Scientist: The target is a peptidoglycan binding-like domain-containing protein from Streptomyces, or possibly one domain of it: MPPPPAAKDPRCPTPVPPAPLAPTLRYGDSGAEVEKLQRLLAARGVYSGKFDGKYGTRTENAVSTFQWQNDIEGDDWGVYGPATRRALEG

The starting nanobody, numbered sequentially along its chain, is: QVQLQESGGGLVQAGGSLRLSCAASGSPVSILDVGWYRQAPGKQRELVAVIPGEDTWYADSVKGRFTISRDNAKNTVYLQMDSLRPEDTAVYYCNARRRGSPPINYWGQGTQVTVSS

Predicted complex (target, then binder):
């Protein structure tokens, strides 16, 4: 069996919070990350809408299709979460 | 709770057409994303077409020959298969997904399509 995790010591420096992970993107989100996603999905042949940076129905549909093609596990259908991002961007 | 029933398979000559139906119960098809897979004997199952929301996507092997559509009034998704070839011979399965947490897949029982040369 692996050893148990070390007990918390209040004098140990707490780990520096990691830099914010790239955000989960979903219906209703907007911004440069959404536009980047739209361009990536278009390059994969699943997105044909505008690169308007708005996570609307067409972006959601494209994410769902990509998830279907790649058997993505761990993210909700139509949500660009860590597992979907890893498959598309990794 | 969501149940899918495929129909419309059968034997058809090459160059012919079939329309497969995937009738849903337990949920309006308007809130489901639906796709069709096929599996030929001895081969891996392949994704053929999906209709997420109002968009469509097709595998390259069927583009221009197959059309997926949704009829909300009949609670049914269709796969129109034209210009059929012997290599289209397979069991066709519909698969539905309701967007949510956790993600769930629903499967039909399959319908046989046989295309004779």
């Amino acid at each position: 069996m692996p050893p148990p995790p070390a007990a918390k010591d209040p004098r140990c420096p707490t780990p520096v919070p990691p830099a914010p992970l790239a955000p989960t993107l979903r219906y209703g989100d907007s911004g440069a990350e959404v536009e980047k996603l739209q361009r990536l999905l278009a390059a994969r042949g699943v997105y044909s809408g505008k690169f308007d940076g708005k996570y609307g129905t067409r972006t959601e549909n494209a994410v769902s299709t990509f998830q279907w093609q790649n058997d993505i596990e761990g993210d909700d259908w139509g949500v660009y979460g860590p597992a979907t991002r890893r498959a598309l961007e990794g | 709770q969501v149940q899918l029933q495929e129909s419309g398979g059968g034997l058809v000559q090459a160059g012919g057409s079939l329309r497969l139906s995937c009738a849903a119960s337990g949920s309006p098809v308007s809130i489901l994303d639906v796709g069709w897979y096929r599996q030929a004997p001895g081969k891996q199952r392949e994704l053929v077409a999906v209709i997420p929301g109002e968009d469509t996507w097709y595998a390259d092997s069927v583009k221009g020959r197959f059309t997926i559509s949704r009829d909300n009034a009949k609670n049914t998704v269709y796969l129109q298969m034209d210009s059929l070839r012997p290599e289209d011979t397979a069991v066709y399965y519909c698969n539905a997904r309701r967007r949510g947490s956790p993600p769930i897949n629903y499967w039909g029982q399959g319908t046989q399509v046989t295309v004779s040369s």

Colleague: All the structures and outcomes here are computed predictions, with no experiment behind them.

Scientist: What happens on changing the binder's proline 102 to aspartate, in CDR3?

Colleague: The calculation has no real preference, so the starting sequence remains the working design. Proline only grazes the target's Asp76, and aspartate grazes Asp76 and Trp77. The position seems too peripheral for the new charge to matter.

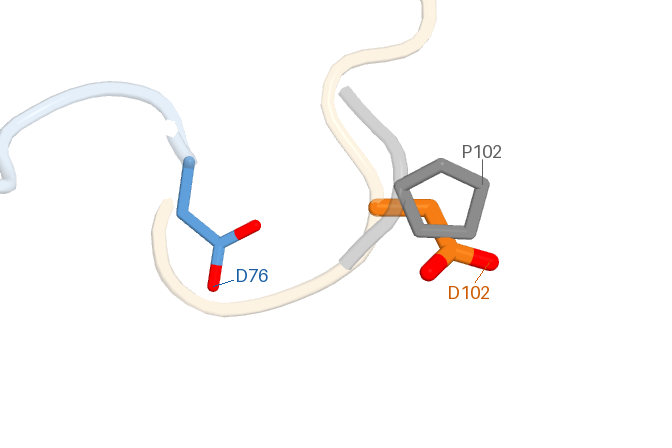
Binder proline 102 to aspartate, with the old side chain in gray, the new one in orange and the target's Asp76 in blue. Each close-up shows one of several predicted models, with close polar atoms joined by dashes; the discussion ignores those that don't recur across predictions.

Scientist: How about glycine 35 to methionine in CDR1, with glutamate 54 to arginine in CDR2?

Colleague: That variant is strongly disfavored by the calculation. Gly35 lightly touches the target's Trp68, as Glu54 does its Asn61, and after the swaps the binder has no reliable placement. Methionine may crowd the tryptophan, or arginine may be repelled by the target's nearby Arg58, but the effects can't be separated.

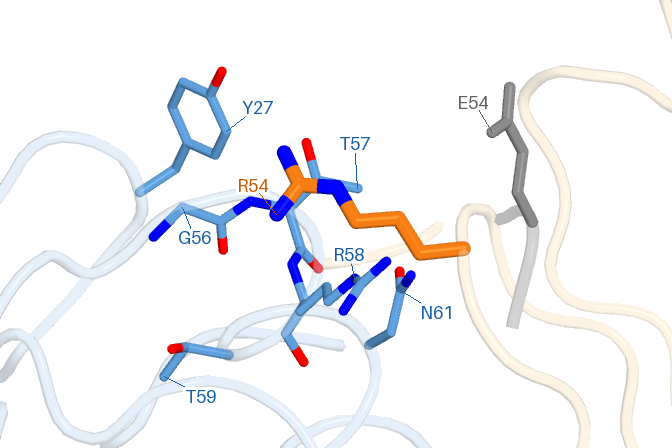
Glutamate 54 to arginine, laid onto the earlier design's pose near target Thr57, Arg58 and Asn61.

Scientist: And arginine 99 to tyrosine, in CDR3?

Colleague: By the model, it is less likely to bind. Arg99 lies against the target's Glu60, forms a salt bridge with it and hydrogen-bonds to neighboring Asn61. The tyrosine variant's pose is uncertain. A rigid, neutral ring presumably suits this polar patch less well than a flexible, charged side chain.

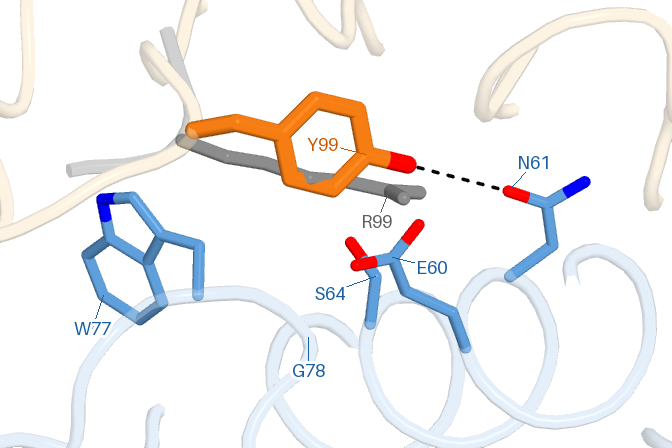
Arginine 99 to tyrosine, with target Glu60, Asn61, Ser64 and Trp77.

Scientist: What about glycine 53 to isoleucine and tryptophan 57 to tyrosine, both in CDR2?

Colleague: The calculation disfavors the pair. Tyr57 keeps tryptophan's packing against the target's Thr65 and Gln69, and adds a hydrogen bond to Gln69. However, the target's Asn61 loses its light touch with position 53, its hydrogen bond to the binder's Pro52 backbone, and its bonding and packing with Asp55. Isoleucine may distort the loop, though neither swap is tested alone.

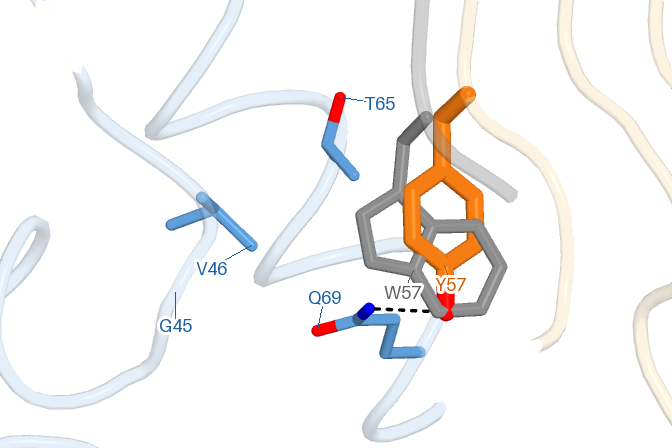
Tryptophan 57 to tyrosine, with target Gly45, Val46, Thr65 and Gln69.

Scientist: Suppose each CDR changes: valine 34 to tyrosine, proline 52 to phenylalanine and arginine 97 to glutamine?

Colleague: Binding becomes far less likely, by the model. In the working design, Val34 brushes the target's Trp68, Pro52 holds its Asn61, and Arg97 rests against its Trp68 and Trp77. No dependable pose emerges for the variant. Added aromatic bulk and the loss of arginine's packing are both plausible causes.

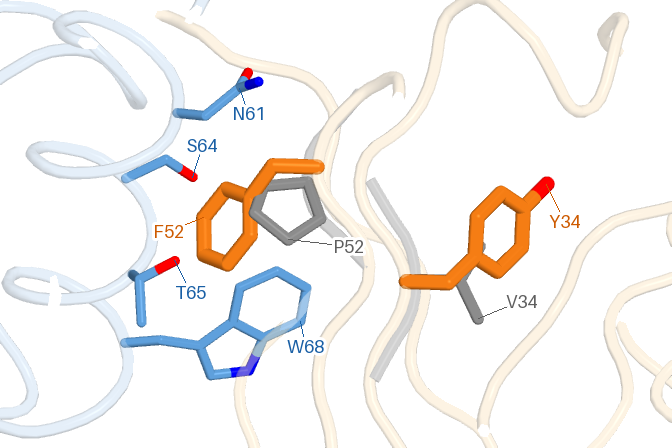
Proline 52 to phenylalanine and valine 34 to tyrosine, laid onto the earlier pose beside target Asn61, Ser64, Thr65 and Trp68.

Scientist: What do valine 34 to isoleucine and glycine 35 to serine do in CDR1?

Colleague: They are favored by the calculation, and both enter the working design. Ile34 still only brushes the target's Trp68, but Ser35 packs against the ring that glycine hardly reached. Elsewhere, the binder's Pro103 and Asn105 pick up the target's Glu73, while its Asp33 loses a hydrogen bond to target Ser64. Serine may fill a small gap, but the credit belongs to the pair.

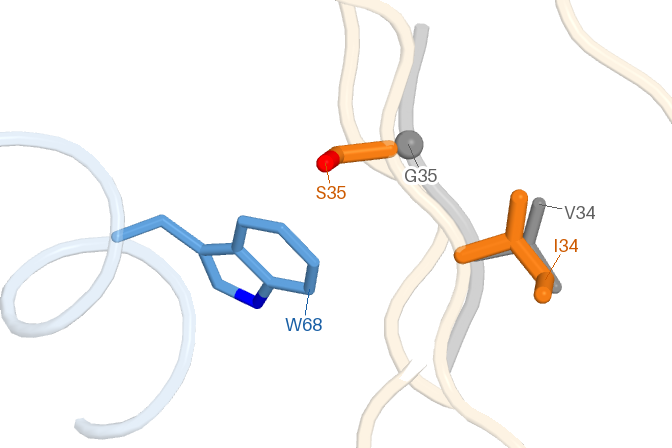
Glycine 35 to serine and valine 34 to isoleucine, beside target Trp68.

Scientist: And glycine 100 to arginine, in CDR3?

Colleague: This variant is more likely to bind, by the model, so Arg100 is carried forward. The main-chain hydrogen bond with the target's Trp77 persists, while the new side chain packs against target Tyr27 and Glu60 and forms a salt bridge with the latter. The binder's Pro103 also gains target Asp75, although Asn105 loses its bond to Glu73. Arginine's reach and positive charge probably explain the gain.

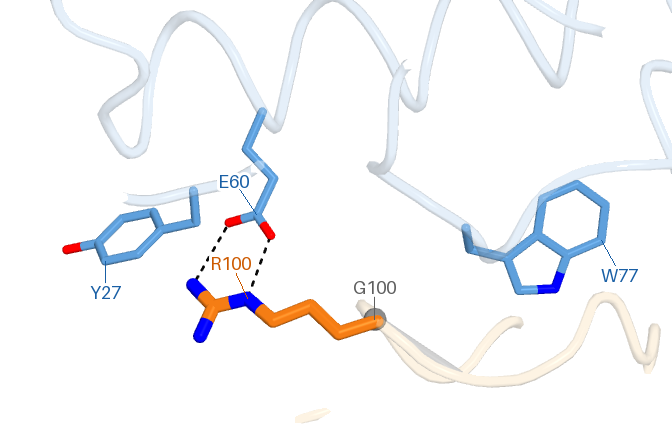
Glycine 100 to arginine, with the old binder laid onto the new pose near target Tyr27, Glu60 and Trp77.

Scientist: Back in CDR1, how does serine 35 to asparagine fare?

Colleague: The calculation strongly disfavors it. Ser35 at this stage both packs against the target's Trp68 and hydrogen-bonds to it, whereas the asparagine variant can't be placed with confidence. An amide can hydrogen-bond too, so its larger size is the likelier problem.

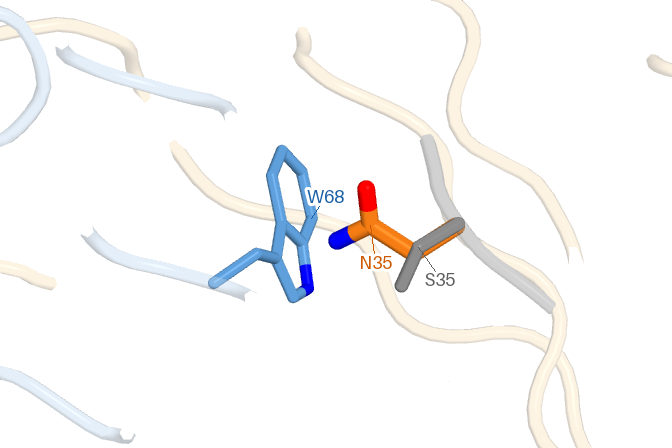
Serine 35 to asparagine, laid onto the earlier pose beside target Trp68.

Scientist: What about serine 101 to lysine, in CDR3?

Colleague: It is about as likely to bind, by the model, and serine stays. Either residue bonds backbone to backbone with the target's Trp77, an interaction that needs no particular side chain. The binder's Asn105 regains its hydrogen bond to target Glu73, while Arg99 loses its salt bridge to target Glu60.

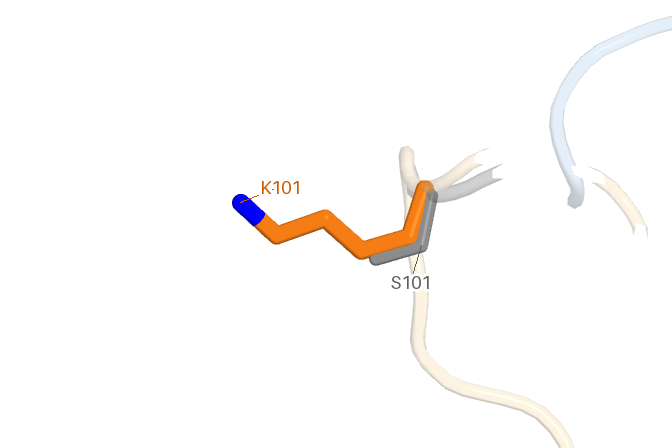
Serine 101 to lysine, with no target residue close enough to be drawn.

Scientist: Take glycine 53 to asparagine in CDR2, plus arginine 100 to isoleucine and serine 101 to aspartate in CDR3. What follows?

Colleague: That combination is heavily disfavored by the calculation, and its pose is unresolved. Gly53 had only skimmed the target's Asn61, while positions 100 and 101 held its Trp77 backbone. Removing Arg100's salt bridge and adding a negative charge near target Glu60 and Asp76 looks electrostatically costly, though the glycine swap could contribute.

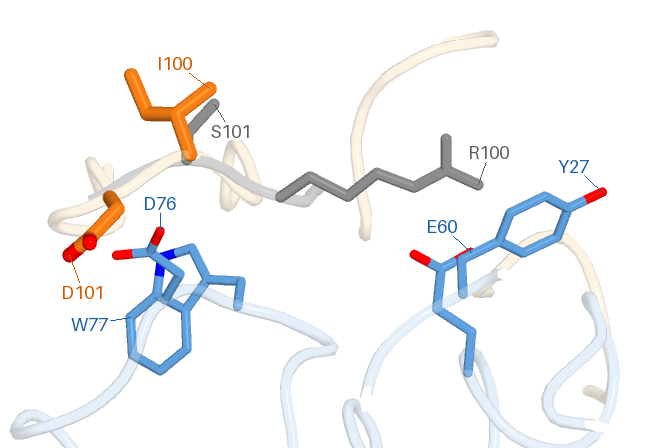
Arginine 100 to isoleucine and serine 101 to aspartate, laid onto the earlier pose near target Tyr27, Glu60, Asp76 and Trp77.

Scientist: And aspartate 33 to asparagine, valine 50 to threonine and arginine 99 to histidine, across the three CDRs?

Colleague: The model makes this variant much less likely to bind and gives it no trustworthy pose. Asp33 and Val50 had packed against the target's Trp68, and Arg99 had engaged its Glu60 and Asn61. Histidine is shorter and mostly neutral, and threonine makes a hydrophobic contact more polar. Any of the swaps might be responsible.

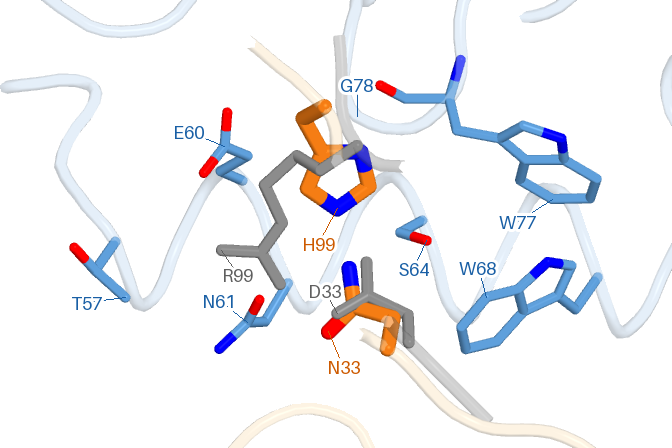
Arginine 99 to histidine and aspartate 33 to asparagine, with target Glu60, Asn61, Ser64, Trp68 and Trp77.

Scientist: How about serine 35 to threonine, aspartate 55 to serine and asparagine 105 to glycine, again one per CDR?

Colleague: They are strongly disfavored by the calculation. Thr35 keeps serine's contacts with the target's Trp68. Ser55 still holds target Asn61 but lacks aspartate's salt bridge to Arg58, and Gly105 gives up faint contacts with target Glu73 and Trp77. The binder's Asn95 also loses its hydrogen bond to Trp68, and its Pro103 and Ile104 release Trp77 as Asp33 picks it up. Both the lost charge pair and a loosened CDR3 may count.

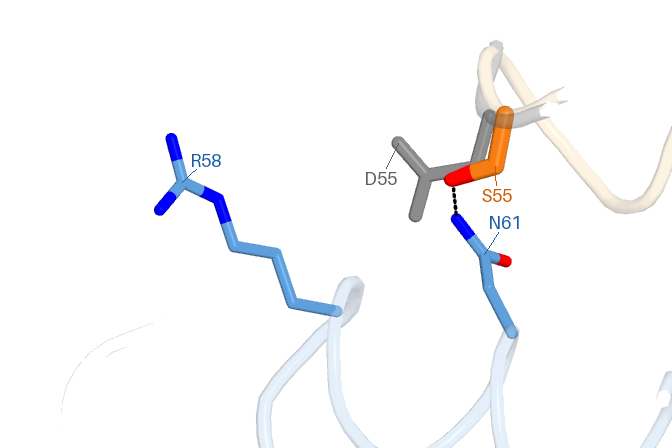
Aspartate 55 to serine, with target Arg58 and Asn61.

Scientist: What does arginine 97 to serine do alone, in CDR3?

Colleague: It leaves the nanobody far less likely to bind, by the model. Arg97 packs against the target's Trp68 and Trp77, and without it no convincing complex appears. Arginine's long chain and flat, positive tip suit aromatic rings, and serine is probably too short to substitute.

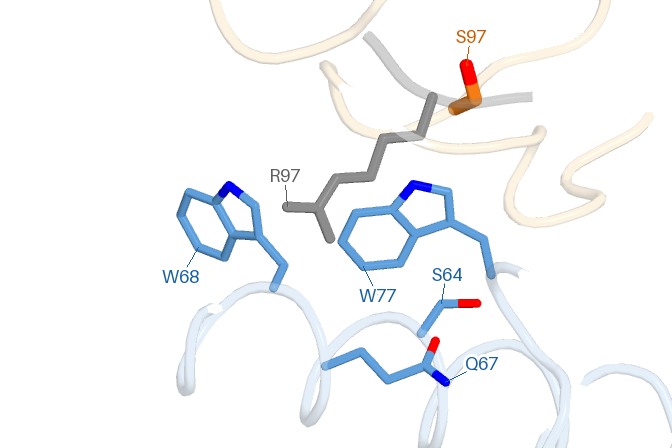
Arginine 97 to serine, with target Ser64, Gln67, Trp68 and Trp77.

Scientist: And serine 35 to tyrosine, in CDR1?

Colleague: The calculation disfavors it by a wide margin. Serine's packing and hydrogen bond with the target's Trp68 give way to an uncertain pose. As with asparagine, the space beside that ring appears too tight for the replacement.

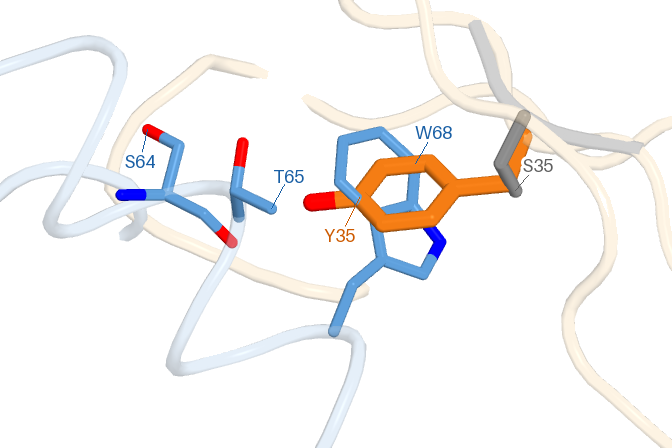
Serine 35 to tyrosine, laid onto the earlier pose near target Ser64, Thr65 and Trp68.

Scientist: What about arginine 100 to tyrosine, in CDR3?

Colleague: By the model, binding is much less likely. Tyrosine keeps the backbone bond with the target's Trp77, and it packs against and hydrogen-bonds to Glu60. But the salt bridge and the packing with target Tyr27 disappear, as does binder Pro103's contact with Asp75. Gains at target Ser64 and Trp68 don't compensate, which suggests that arginine's charge and reach matter here.

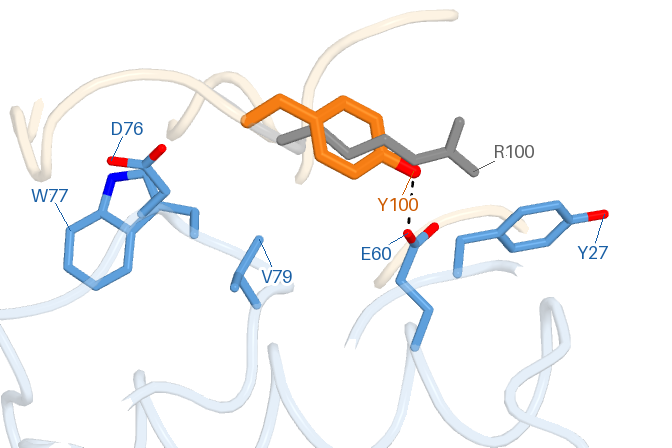
Arginine 100 to tyrosine, with target Tyr27, Glu60, Asp76 and Trp77.

Scientist: And arginine 98 to tyrosine, in the same loop?

Colleague: This swap is favored by the calculation and joins the working design. Both residues make only glancing contact with the target's Trp77, and the binder's Arg99 actually loses its salt bridge to target Glu60. The contacts don't explain the improvement.

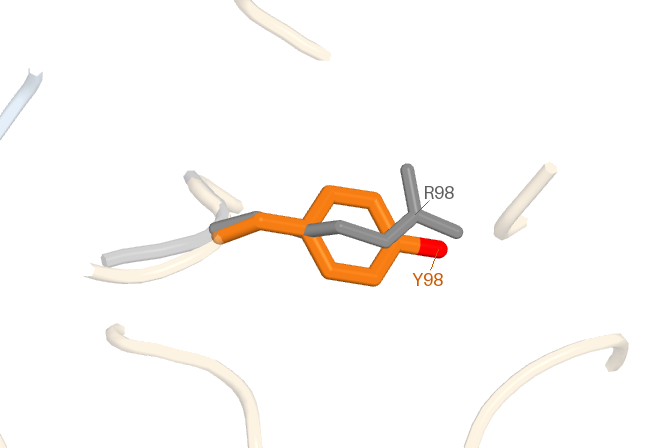
Arginine 98 to tyrosine, with no target residue near enough to be drawn.

Scientist: How do serine 35 to threonine in CDR1 and glycine 53 to phenylalanine in CDR2 fare?

Colleague: Together they are sharply disfavored by the calculation. Ser35 had packed against the target's Trp68 and Gly53 had skimmed its Asn61, but the variant has no settled pose. Threonine's extra methyl may crowd the ring, or CDR2 may need glycine's flexibility.

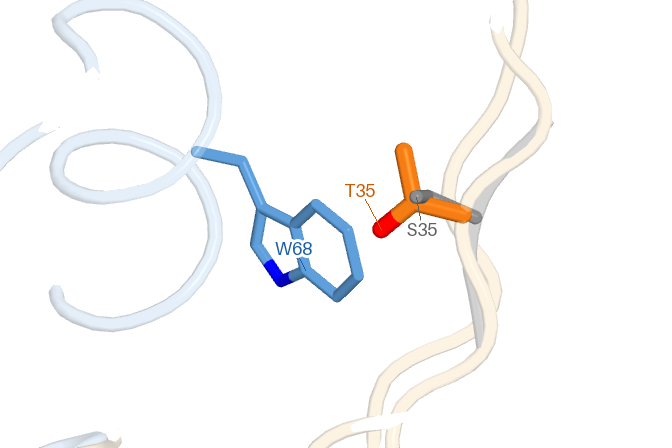
Serine 35 to threonine, laid onto the earlier pose beside target Trp68.

Scientist: What about proline 52 to alanine, in CDR2?

Colleague: That variant is far less likely to bind, by the model. Pro52 packs against the target's Asn61 and hydrogen-bonds to it through the backbone, and with alanine the placement becomes unreliable. In this sequence, proline's rigid ring may help hold the loop in shape.

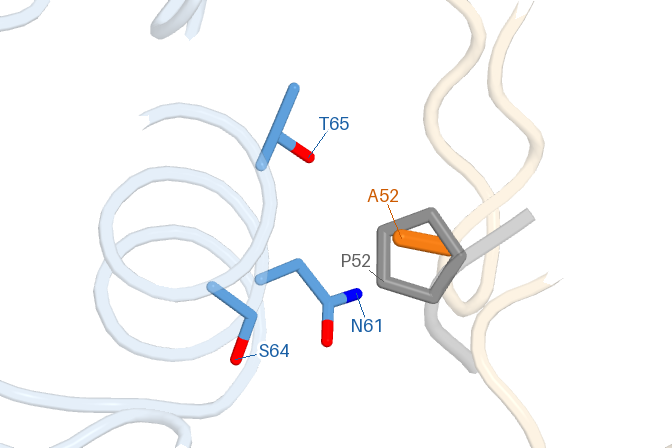
Proline 52 to alanine, with target Asn61, Ser64 and Thr65.

Scientist: And isoleucine 31 to serine and serine 35 to alanine in CDR1, together with proline 52 to alanine?

Colleague: The calculation favors this variant, which becomes the working design. Position 31 has no lasting target contact before or after. Ala35 packs against the target's Trp68 as serine did, and Ala52 retains proline's contacts with Asn61. The binder's Val50, Asp55 and Arg99 gain packing with target Thr65, Arg58 and Glu60, respectively. Since Ala52 alone is strongly disfavored, one or both CDR1 swaps apparently change what position 52 tolerates, perhaps by letting the binder sit differently.

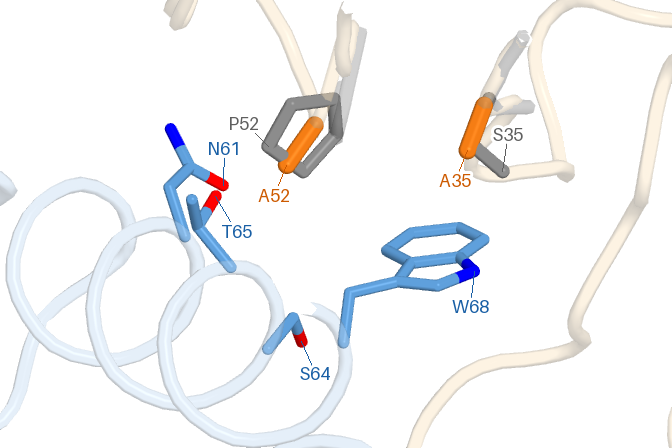
Proline 52 to alanine and serine 35 to alanine, with target Asn61, Ser64, Thr65 and Trp68.

Scientist: Which design comes out best overall?

Colleague: That one, which has a confidently predicted interface and is far more likely to bind than the start, by the model. It carries Ser31, Ile34, Ala35, Ala52, Tyr98 and Arg100: QVQLQESGGGLVQAGGSLRLSCAASGSPVSSLDIAWYRQAPGKQRELVAVIAGEDTWYADSVKGRFTISRDNAKNTVYLQMDSLRPEDTAVYYCNARYRRSPPINYWGQGTQVTVSS

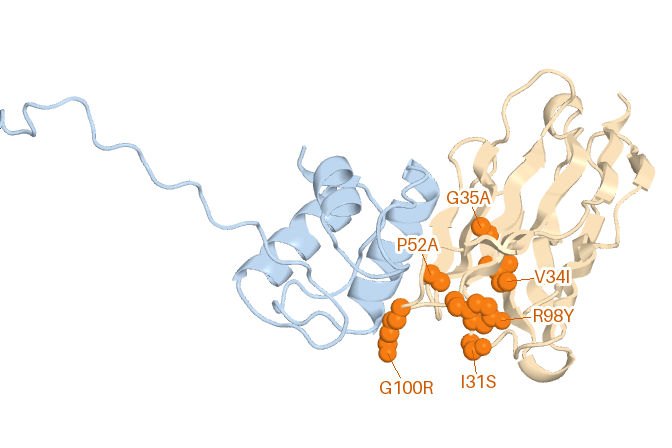
The whole final complex, with the target pale blue, the binder pale orange and the side chains that differ from the start as orange spheres.

Scientist: So what does this target want from a binder?

Colleague: The predictions favor close packing around the target's helical Trp68, supplied by the binder's Asp33, Ala35, Tyr37, Leu47, Val50, Asn95 and Arg97. Position 35 does best small, as serine or alanine. Position 97 favors arginine, which also reaches the target's Trp77, while the backbone of binder residues 100, 101 and 104 hydrogen-bonds to that loop residue.

They also favor complementary charges: binder arginines at 99 and 100 facing the target's Glu60, and aspartate at 55 facing its Arg58 and Asn61. The binder's Trp57 covers target Thr65 and Gln69, and its Pro103 lies against the acidic loop.

The calculations argue against bulk at binder position 35 and against replacing the arginines at 97, 99 or 100. Every variant that replaces Gly53 is disfavored too, though always with other swaps. Positions 101 and 102 tolerate the single swaps tried, while at 52 the predictions favor alanine only alongside the accompanying CDR1 changes.